The target is the 8-oxo-dGTP pyrophosphatase MutT from Microbacterium, a member of the NUDIX family, whose enzymes of this type clear an oxidized nucleotide that would otherwise cause mutations. The binder is a minibinder of 69 residues. Every structure and every binding effect described here is computed from models, and none has been tested in the laboratory.

Target: MKAAQLRESAYVIAFTADGSHVLLAPRDDGAGLEIPGGGRDARESIRDAALRETFEETGVTIAGELRKLLVHLDWFFDESDGRMYVSKQHFFIASLPPRTPVSDQSLLTETSSAGDHLNPNDADVIALAFQKRL

Starting design: MTDREKEIKIIEKFLAYMENGGTGDPESPSKDFLKPFDLEDTPDDLSEDEAIDLFVELQKKRLEKLKSQ

This is the structural model for those sequences.
């Protein structure tokens, strides 16, 4: 038996067309915002997981192309099943049309201050995505 | 304890867990310490075994770097 298993997840960093705002999702614990995303289901592509999680968490349907930003590896230990997981996190960049419907307009966060609402790692990933958005 | 010392301990416990075939007391990063992301891209076409092996090697390299500071 292997000491760890792979788990894949997908995240979308979506900017408004002029880059002034970035789409974030509320954290489940109510303690701020996070990059929309989550784990891939067994029968879906990583792209479909990214789109599904974004819609579930923000109400936004990403209509355009998802561009790869990076794949990040991390780990976590799941106390509920006693297993170590290596997490393969796929980050994508997307662009939002100017009148994209959102379930909560406060989820469109000014790009320049987004880091004030995020943990430092998410803030760093968004900063990189901003540099590479064009 | 400094963030550097915390990260060293977390990585050492993770590597010991992996070397012992999945036994020991791994420390979850989410409990005490938010480990900084390495923003360098990982190949997305690796098999499960290759991705896990790569991750272990990346932690060994990170540990070496932290201890040399």
């Amino acid at each position: 038996m292997k000491a760890a298993q792979l788990r894949e997840s997908a995240y979308v960093i979506a900017f408004t067309a002029d880059g002034s705002h970035v789409l974030l999702a509320p954290r489940d614990d109510g303690a701020g915002l996070e990059i929309p995303g989550g784990g891939r289901d067994a029968r879906e592509s990583i792209r479909d997981a990214a789109l599904r999680e974004t819609f579930e968490e923000t109400g936004v349907t990403i209509a355009g192309e998802l561009r790869k930003l990076l794949v990040h590896l991390d780990w976590f230990f799941d106390e509920s099943d006693g297993r170590m997981y290596v997490s393969k996190q796929h980050f994508f960049i997307a662009s939002l049309p100017p009148r994209t419907p959102v379930s909560d307009q406060s989820l469109l966060t000014e790009t320049s201050s987004a880091g004030d609402h995020l943990n430092p790692n998410d803030a760093d990933v968004i900063a990189l995505a901003f540099q590479k958005r064009l | 304890m400094t963030d550097r010392e915390k990260e060293i301990k977390i990585i050492e416990k993770f590597l010991a867990y992996m070397e012992n075939g999945g036994t020991g007391d791994p420390e979850s990063p989410s409990k005490d310490f938010l480990k900084p992301f390495d923003l360098e891209d990982t190949p997305d076409d690796l098999s499960e075994d290759e991705a896990i092996d790569l991750f272990v090697e990346l932690q060994k390299k990170r540990l070496e770097k932290l201890k040399s500071q």

How does the starting design sit? Its first helix sets I10, F14 and Y17 against a greasy patch of the target: W75, F77 and M84. A long loop then runs along the target strand K68 to D74. There F37 rests on H72, N121 and V125, L39 reaches L70, D41 and D44 form salt bridges with K68, and T42 pairs backbone to backbone with V71. The second helix places E48 by L6, D49 by K2, and F55 over L73 and W75.

Each variant below is built on the best design so far, and replaces it only if it scores higher.

## Variant 1: F37R, D41I, E48I

What happens if a loop aromatic becomes a positive charge, while two acids, one in the loop and one in helix 2, become isoleucine? The variant is predicted to impair binding severely. F37 had covered H72, N121 and V125; R37 holds none of them and also loses its backbone hydrogen bond to N121. D41 gives up its salt bridge with K68 and its hydrogen bond to the V71 backbone. I48 still touches L6, but without E48's hydrogen bond. A likely reason is that isoleucine cannot replace the charge and polarity of the acids.

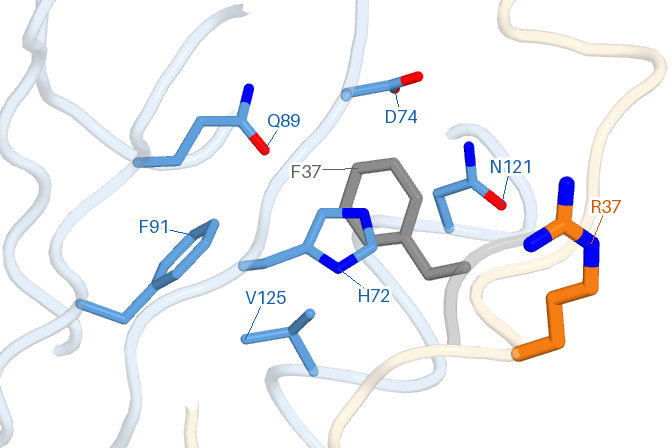
Close-up of F37R, with the old side chain gray, the new one orange, and target residues H72, D74, Q89, F91, N121 and V125 blue. The close-ups each come from a single predicted structure, whose polar contacts are dashed; some don't hold up in repeat predictions, and the text doesn't count them.

## Variant 2: Y17V, P36F, D41L

Can a smaller side chain serve in helix 1 while the loop takes on two larger greasy ones? This variant scores far below the best design so far. V17 keeps M84 but loses F77, which Y17 had also covered. F36 stays as marginal beside N121 as the proline was. L41 still lies on L70, but the salt bridge with K68 and the hydrogen bond to V71 are gone. The small valine probably cannot span both F77 and M84.

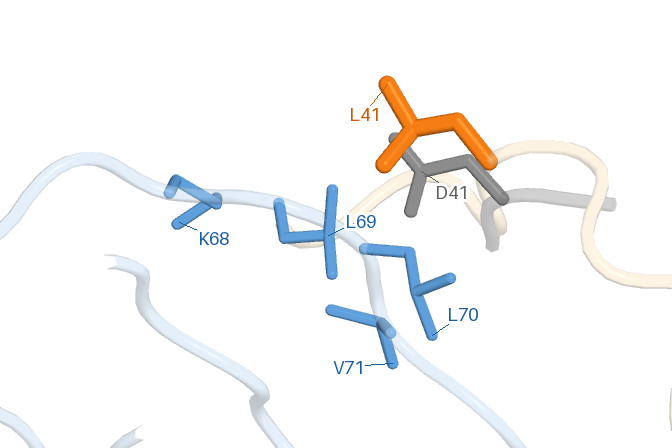
Close-up of D41L beside target residues K68, L69, L70 and V71.

## Variant 3: K35R, T42V, D44E

What if three loop residues change more gently: one positive charge for another, a threonine for a similarly sized valine, and an acid for a longer acid? The calculation favors this variant, and all three mutations are carried forward. K35 had offered only a backbone hydrogen bond to N121; R35 keeps it and adds a salt bridge with D74 and contact with W75. V42 loses a side-chain hydrogen bond but keeps the backbone pairing with V71 and its place on V71 and L73. E44 loses the salt bridge with K68, yet keeps its backbone bond to K88. The new charge pairing at R35 may help, though the three mutations are not separated.

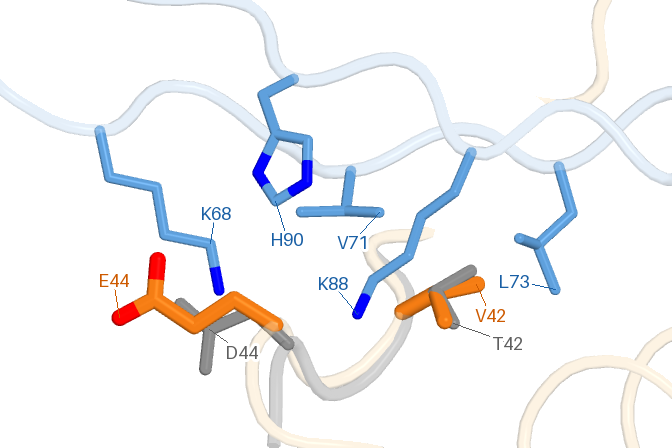
Close-up of T42V and D44E beside target residues K68, V71, L73, K88 and H90.

## Variant 4: F37Y, E40V, F55L

Does F37 gain from a hydroxyl, and can E40 in the loop and F55 in helix 2 become aliphatic? This variant is expected to be a stronger binder, so its mutations join the best design so far. Y37 keeps everything F37 touched and adds a hydrogen bond to Q89. V40 remains peripheral, near V71 and H72. L55 holds the same four neighbors as F55: L73, D74, W75 and V86. D41 loses its salt bridge with K68, so that link does not appear essential. Tyrosine plausibly suits this spot by being both aromatic and polar.

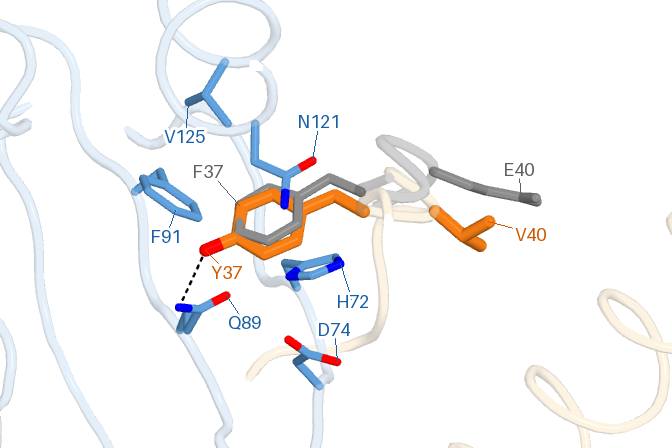
Close-up of F37Y and E40V beside target residues H72, D74, Q89, F91, N121 and V125.

## Variant 5: S28V, L34G, D45E

Are S28, L34 and D45, all in the loop, open to change? The variant is predicted to weaken binding. V28 still meets F77 but loses the serine's hydrogen bond to that residue's backbone. L34 had rested on N119 and N121; G34 only grazes them. D45, marginal beside K88, becomes an E45 that touches nothing. Binder K31 gains a salt bridge with the target's E34, but Y37 loses its bonds to Q89 and N121. Glycine, having no side chain, probably leaves the loop poorly anchored.

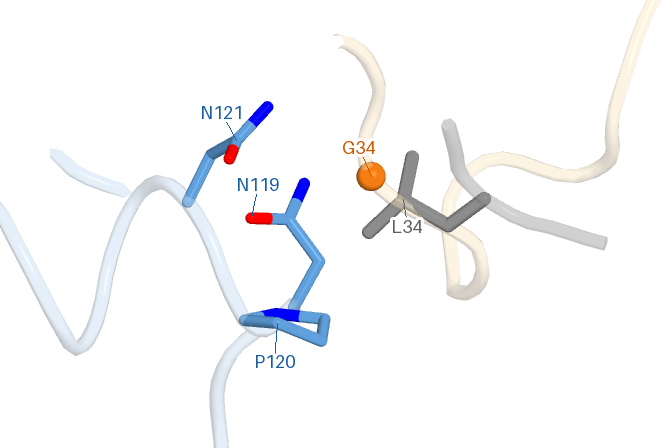
Close-up of L34G beside target residues N119, P120 and N121.

## Variant 6: G21V, P26E, D49E

Can the loop accept a bulkier residue at G21 and a charge at P26, while D49 in helix 2 grows by one carbon? The calculation strongly disfavors it. V21 does gain contact with A3. But P26 had covered F77 and M84, and E26 covers neither, while E49 loses the salt bridge D49 made with K2. A charged side chain is likely a poor match for the greasy F77 and M84.

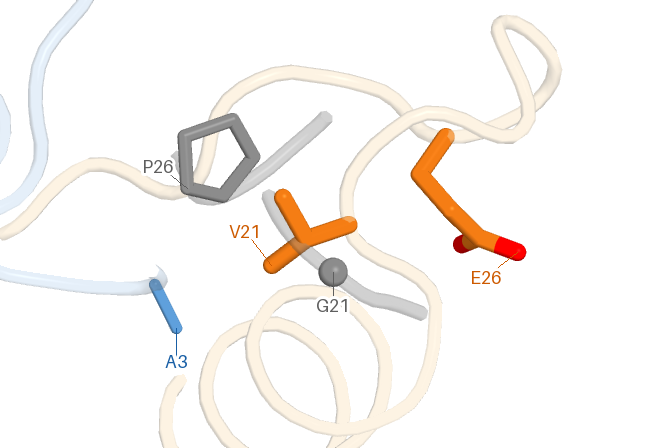
Close-up of G21V and P26E beside target residue A3, with the old binder laid onto the new pose.

## Variant 7: F14Y, Y37H, V42L

Can F14 take a hydroxyl, Y37 become a smaller ring, and V42 grow? This variant scores below the best design so far. Y14 keeps W75 and M84, and L42 keeps its backbone pairing with V71. The clearest change is at H37, which turns to H72 and L73 and gives up Q89, N121 and V125. R35 also loses its salt bridge with D74. Histidine may be too short to reach all of tyrosine's partners.

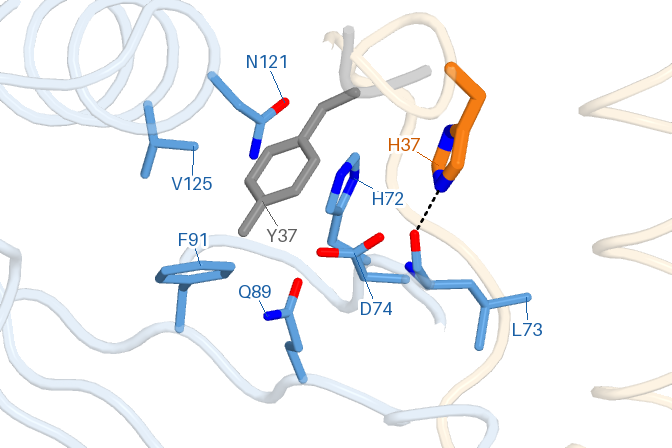
Close-up of Y37H beside target residues H72, L73, D74, Q89, F91, N121 and V125.

## Variant 8: P26L, S28Q, E44N

What if P26 becomes a more flexible greasy residue, S28 a longer polar one, and E44 loses its charge? The variant is expected to be a much weaker binder. Yet L26 keeps F77 and M84 and adds W75, Q28 keeps its bond to the F77 backbone, and N44 keeps its backbone bond to K88. The losses fall elsewhere: Y17 leaves F77, and L34 leaves N119 and N121. The contacts at the mutated positions do not explain so large a drop.

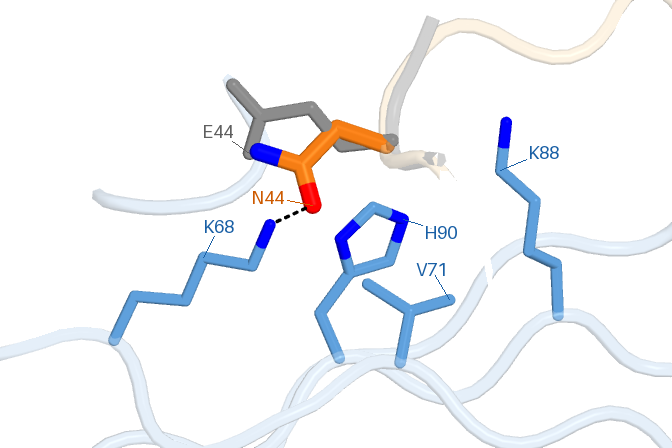
Close-up of E44N beside target residues K68, V71, K88 and H90.

## Variant 9: I10L, F14L, L34A

Will leucine do in helix 1 for both I10 and F14, with a trimmed side chain at L34? Binding is predicted to be severely impaired. L10 still meets W75, and L14 still meets W75 and M84. A34 exchanges N119 and N121 for P120, while R35 loses its contacts with W75. One possible reason is that leucine lacks the flat ring F14 offers to W75.

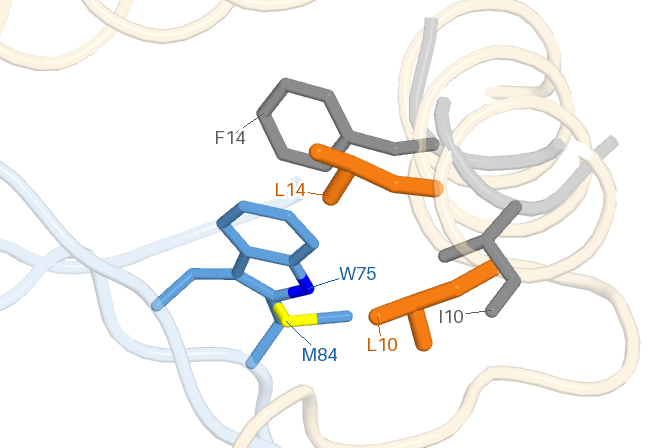
Close-up of I10L and F14L beside target residues W75 and M84.

## Variant 10: Y37G, V40E, D41N

How much depends on the side chain at Y37, when its loop neighbors V40 and D41 also change? This variant is predicted to weaken binding. G37 loses every contact Y37 made: H72, Q89, N121 and V125. E40 stays marginal, and N41 keeps both L70 and its hydrogen bond to the V71 backbone. The missing aromatic side chain is the likeliest cause, though the mutations were tried together.

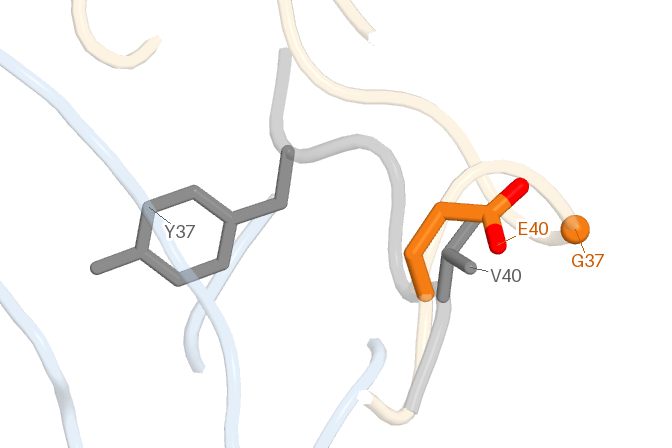
Close-up of Y37G and V40E, with the old binder laid onto the new pose and no target residue close enough to be drawn.

## Variant 11: I10L, F14L, E48P

What if the two helix 1 leucines return, now with a proline at E48 in helix 2? The calculation disfavors this variant by a wide margin. L14 again holds W75 and M84, but L10 only grazes W75. E48 had paired with K2 and bonded to the L6 backbone; P48 merely touches L6. Proline has no charge to offer K2, which probably contributes.

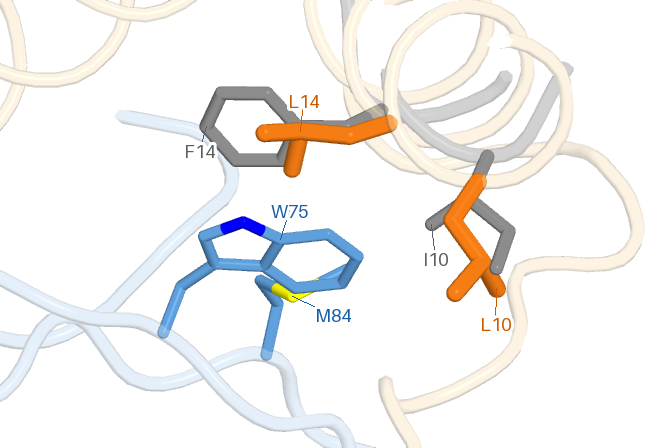
Close-up of I10L and F14L beside target residues W75 and M84.

## Variant 12: Y17F, L39W, V42K

Can Y17 lose its hydroxyl while the loop takes a large aromatic at L39 and a charge at V42? The variant scores below the best design so far. F17 keeps F77 and M84 and adds A3. W39, however, keeps only L70, where L39 also reached H72, D124 and V125, and K42 loses both its pairing with V71 and its contact with L73. Tryptophan is probably too bulky for the space leucine fills.

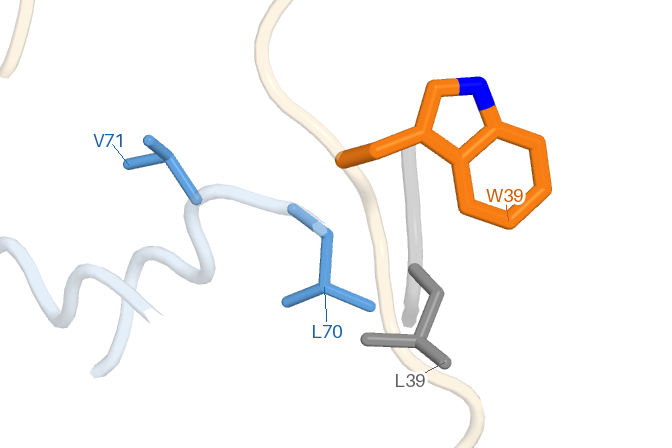
Close-up of L39W beside target residues L70 and V71, with the old binder laid onto the new pose.

## Variant 13: L39E, E44D, D49E

What if L39 becomes an acid, while E44 shortens and D49 lengthens? Binding is predicted to be weaker. D44 regains a salt bridge with K68 and keeps its backbone bond to K88. E39 touches nothing, though, and E49 only skims K2. Negative charge at position 39 is likely unwelcome near the target's own D124.

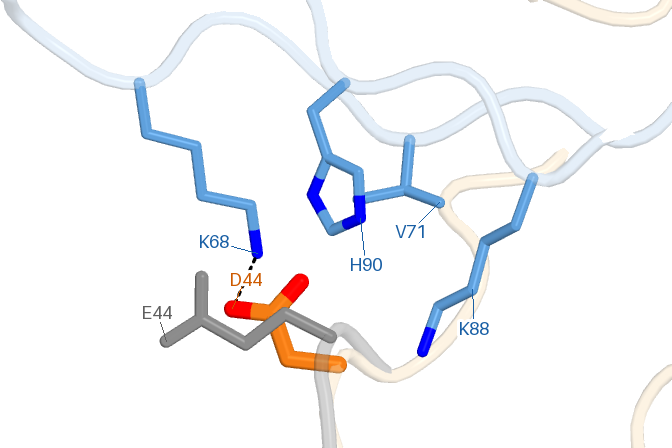
Close-up of E44D beside target residues K68, V71, K88 and H90.

## Variant 14: Y17F, V42D, E48I

Would an acid at V42 profit from nearby lysines, with F17 in helix 1 and I48 in helix 2? This is expected to be a much weaker binder. D42 does form a salt bridge with K88, but loses the backbone pairing with V71 and the contact with L73. I48 touches Q5 and L6 without E48's salt bridge to K2, and F17 keeps M84 but not F77. The new charge pair apparently does not make up for these losses.

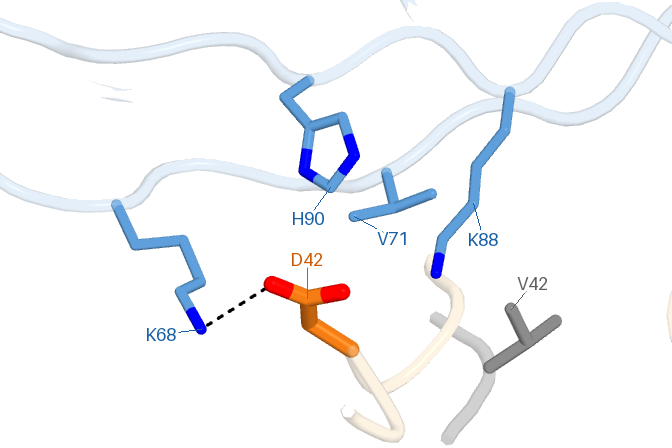
Close-up of V42D beside target residues K68, V71, K88 and H90, with the old binder laid onto the new pose.

## Variant 15: F14L, L39D, E44L

Can leucine replace F14 and E44 while L39 becomes a short acid? The variant is predicted to impair binding severely. L14 keeps W75 and M84, and L44 gains K68 and V71 while holding its backbone bond to K88. D39, by contrast, loses L70, H72, D124 and V125. A small charged residue probably cannot fill leucine's greasy role.

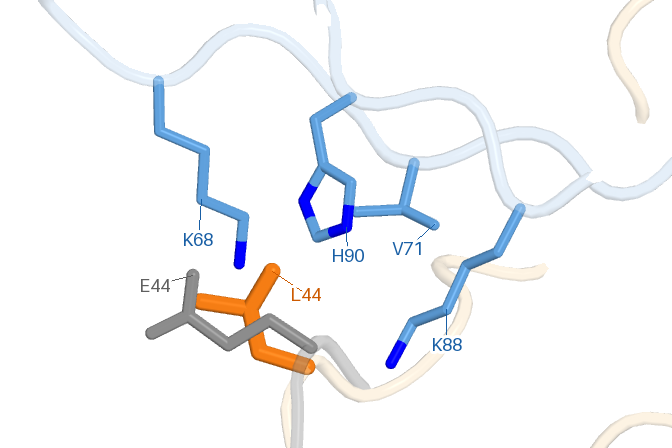
Close-up of E44L beside target residues K68, V71, K88 and H90.

## Variant 16: F14K, P29Y, Y37Q

What if F14 becomes a lysine, P29 an aromatic, and Y37 a polar chain without a ring? This one scores far below the best design so far, and the whole binder shifts on the target. K14 keeps W75 but loses M84. Y29 gains F77 and M84, yet Y17 leaves F77 and I10 leaves W75. Q37 keeps H72 but loses Q89, N121 and V125. Lysine's charge likely suits the greasy patch poorly.

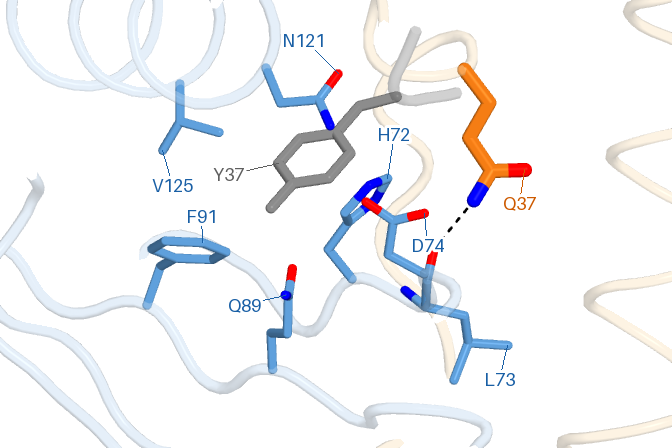
Close-up of Y37Q beside target residues H72, L73, D74, Q89, F91, N121 and V125.

## The best design overall

The best design is the one from variant 4, carrying K35R, F37Y, E40V, T42V, D44E and F55L. It is predicted to bind far better than the starting design.

Final design: MTDREKEIKIIEKFLAYMENGGTGDPESPSKDFLRPYDLVDVPEDLSEDEAIDLLVELQKKRLEKLKSQ

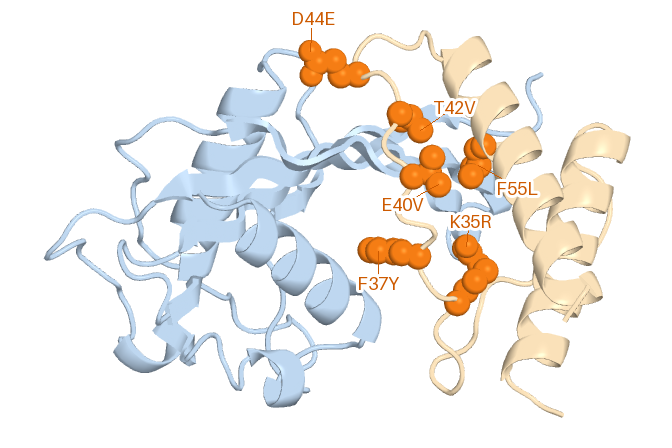
The whole final complex, with the target pale blue, the binder pale orange, and the side chains that differ from the start as orange spheres.

## What this target wants from a binder

The predictions favor a greasy, largely aromatic face on helix 1, with I10, F14 and Y17 against W75, F77 and M84. Every replacement tried there sits in a losing variant, though always beside other mutations, and some keep their contacts.

In the loop, position 37 favors tyrosine: arginine, histidine, glycine and glutamine all lose partners. Position 39 favors leucine, since tryptophan and both acids give up most or all of its contacts. Position 42 favors a compact greasy residue that keeps the pairing with V71, which lysine and aspartate lose. Arginine at 35 looks useful beside D74 and W75, and L34 is best left full-sized.

Near K2, the predictions favor E48 and D49 as they are; even glutamate at 49 loses the salt bridge. A salt bridge with K68 seems optional, since the best design has none.

What to avoid, then, is charge against the greasy patch or at position 39, and lost side-chain bulk at 34 and 37. Because the mutations came in threes, these are leanings rather than proofs for any single residue.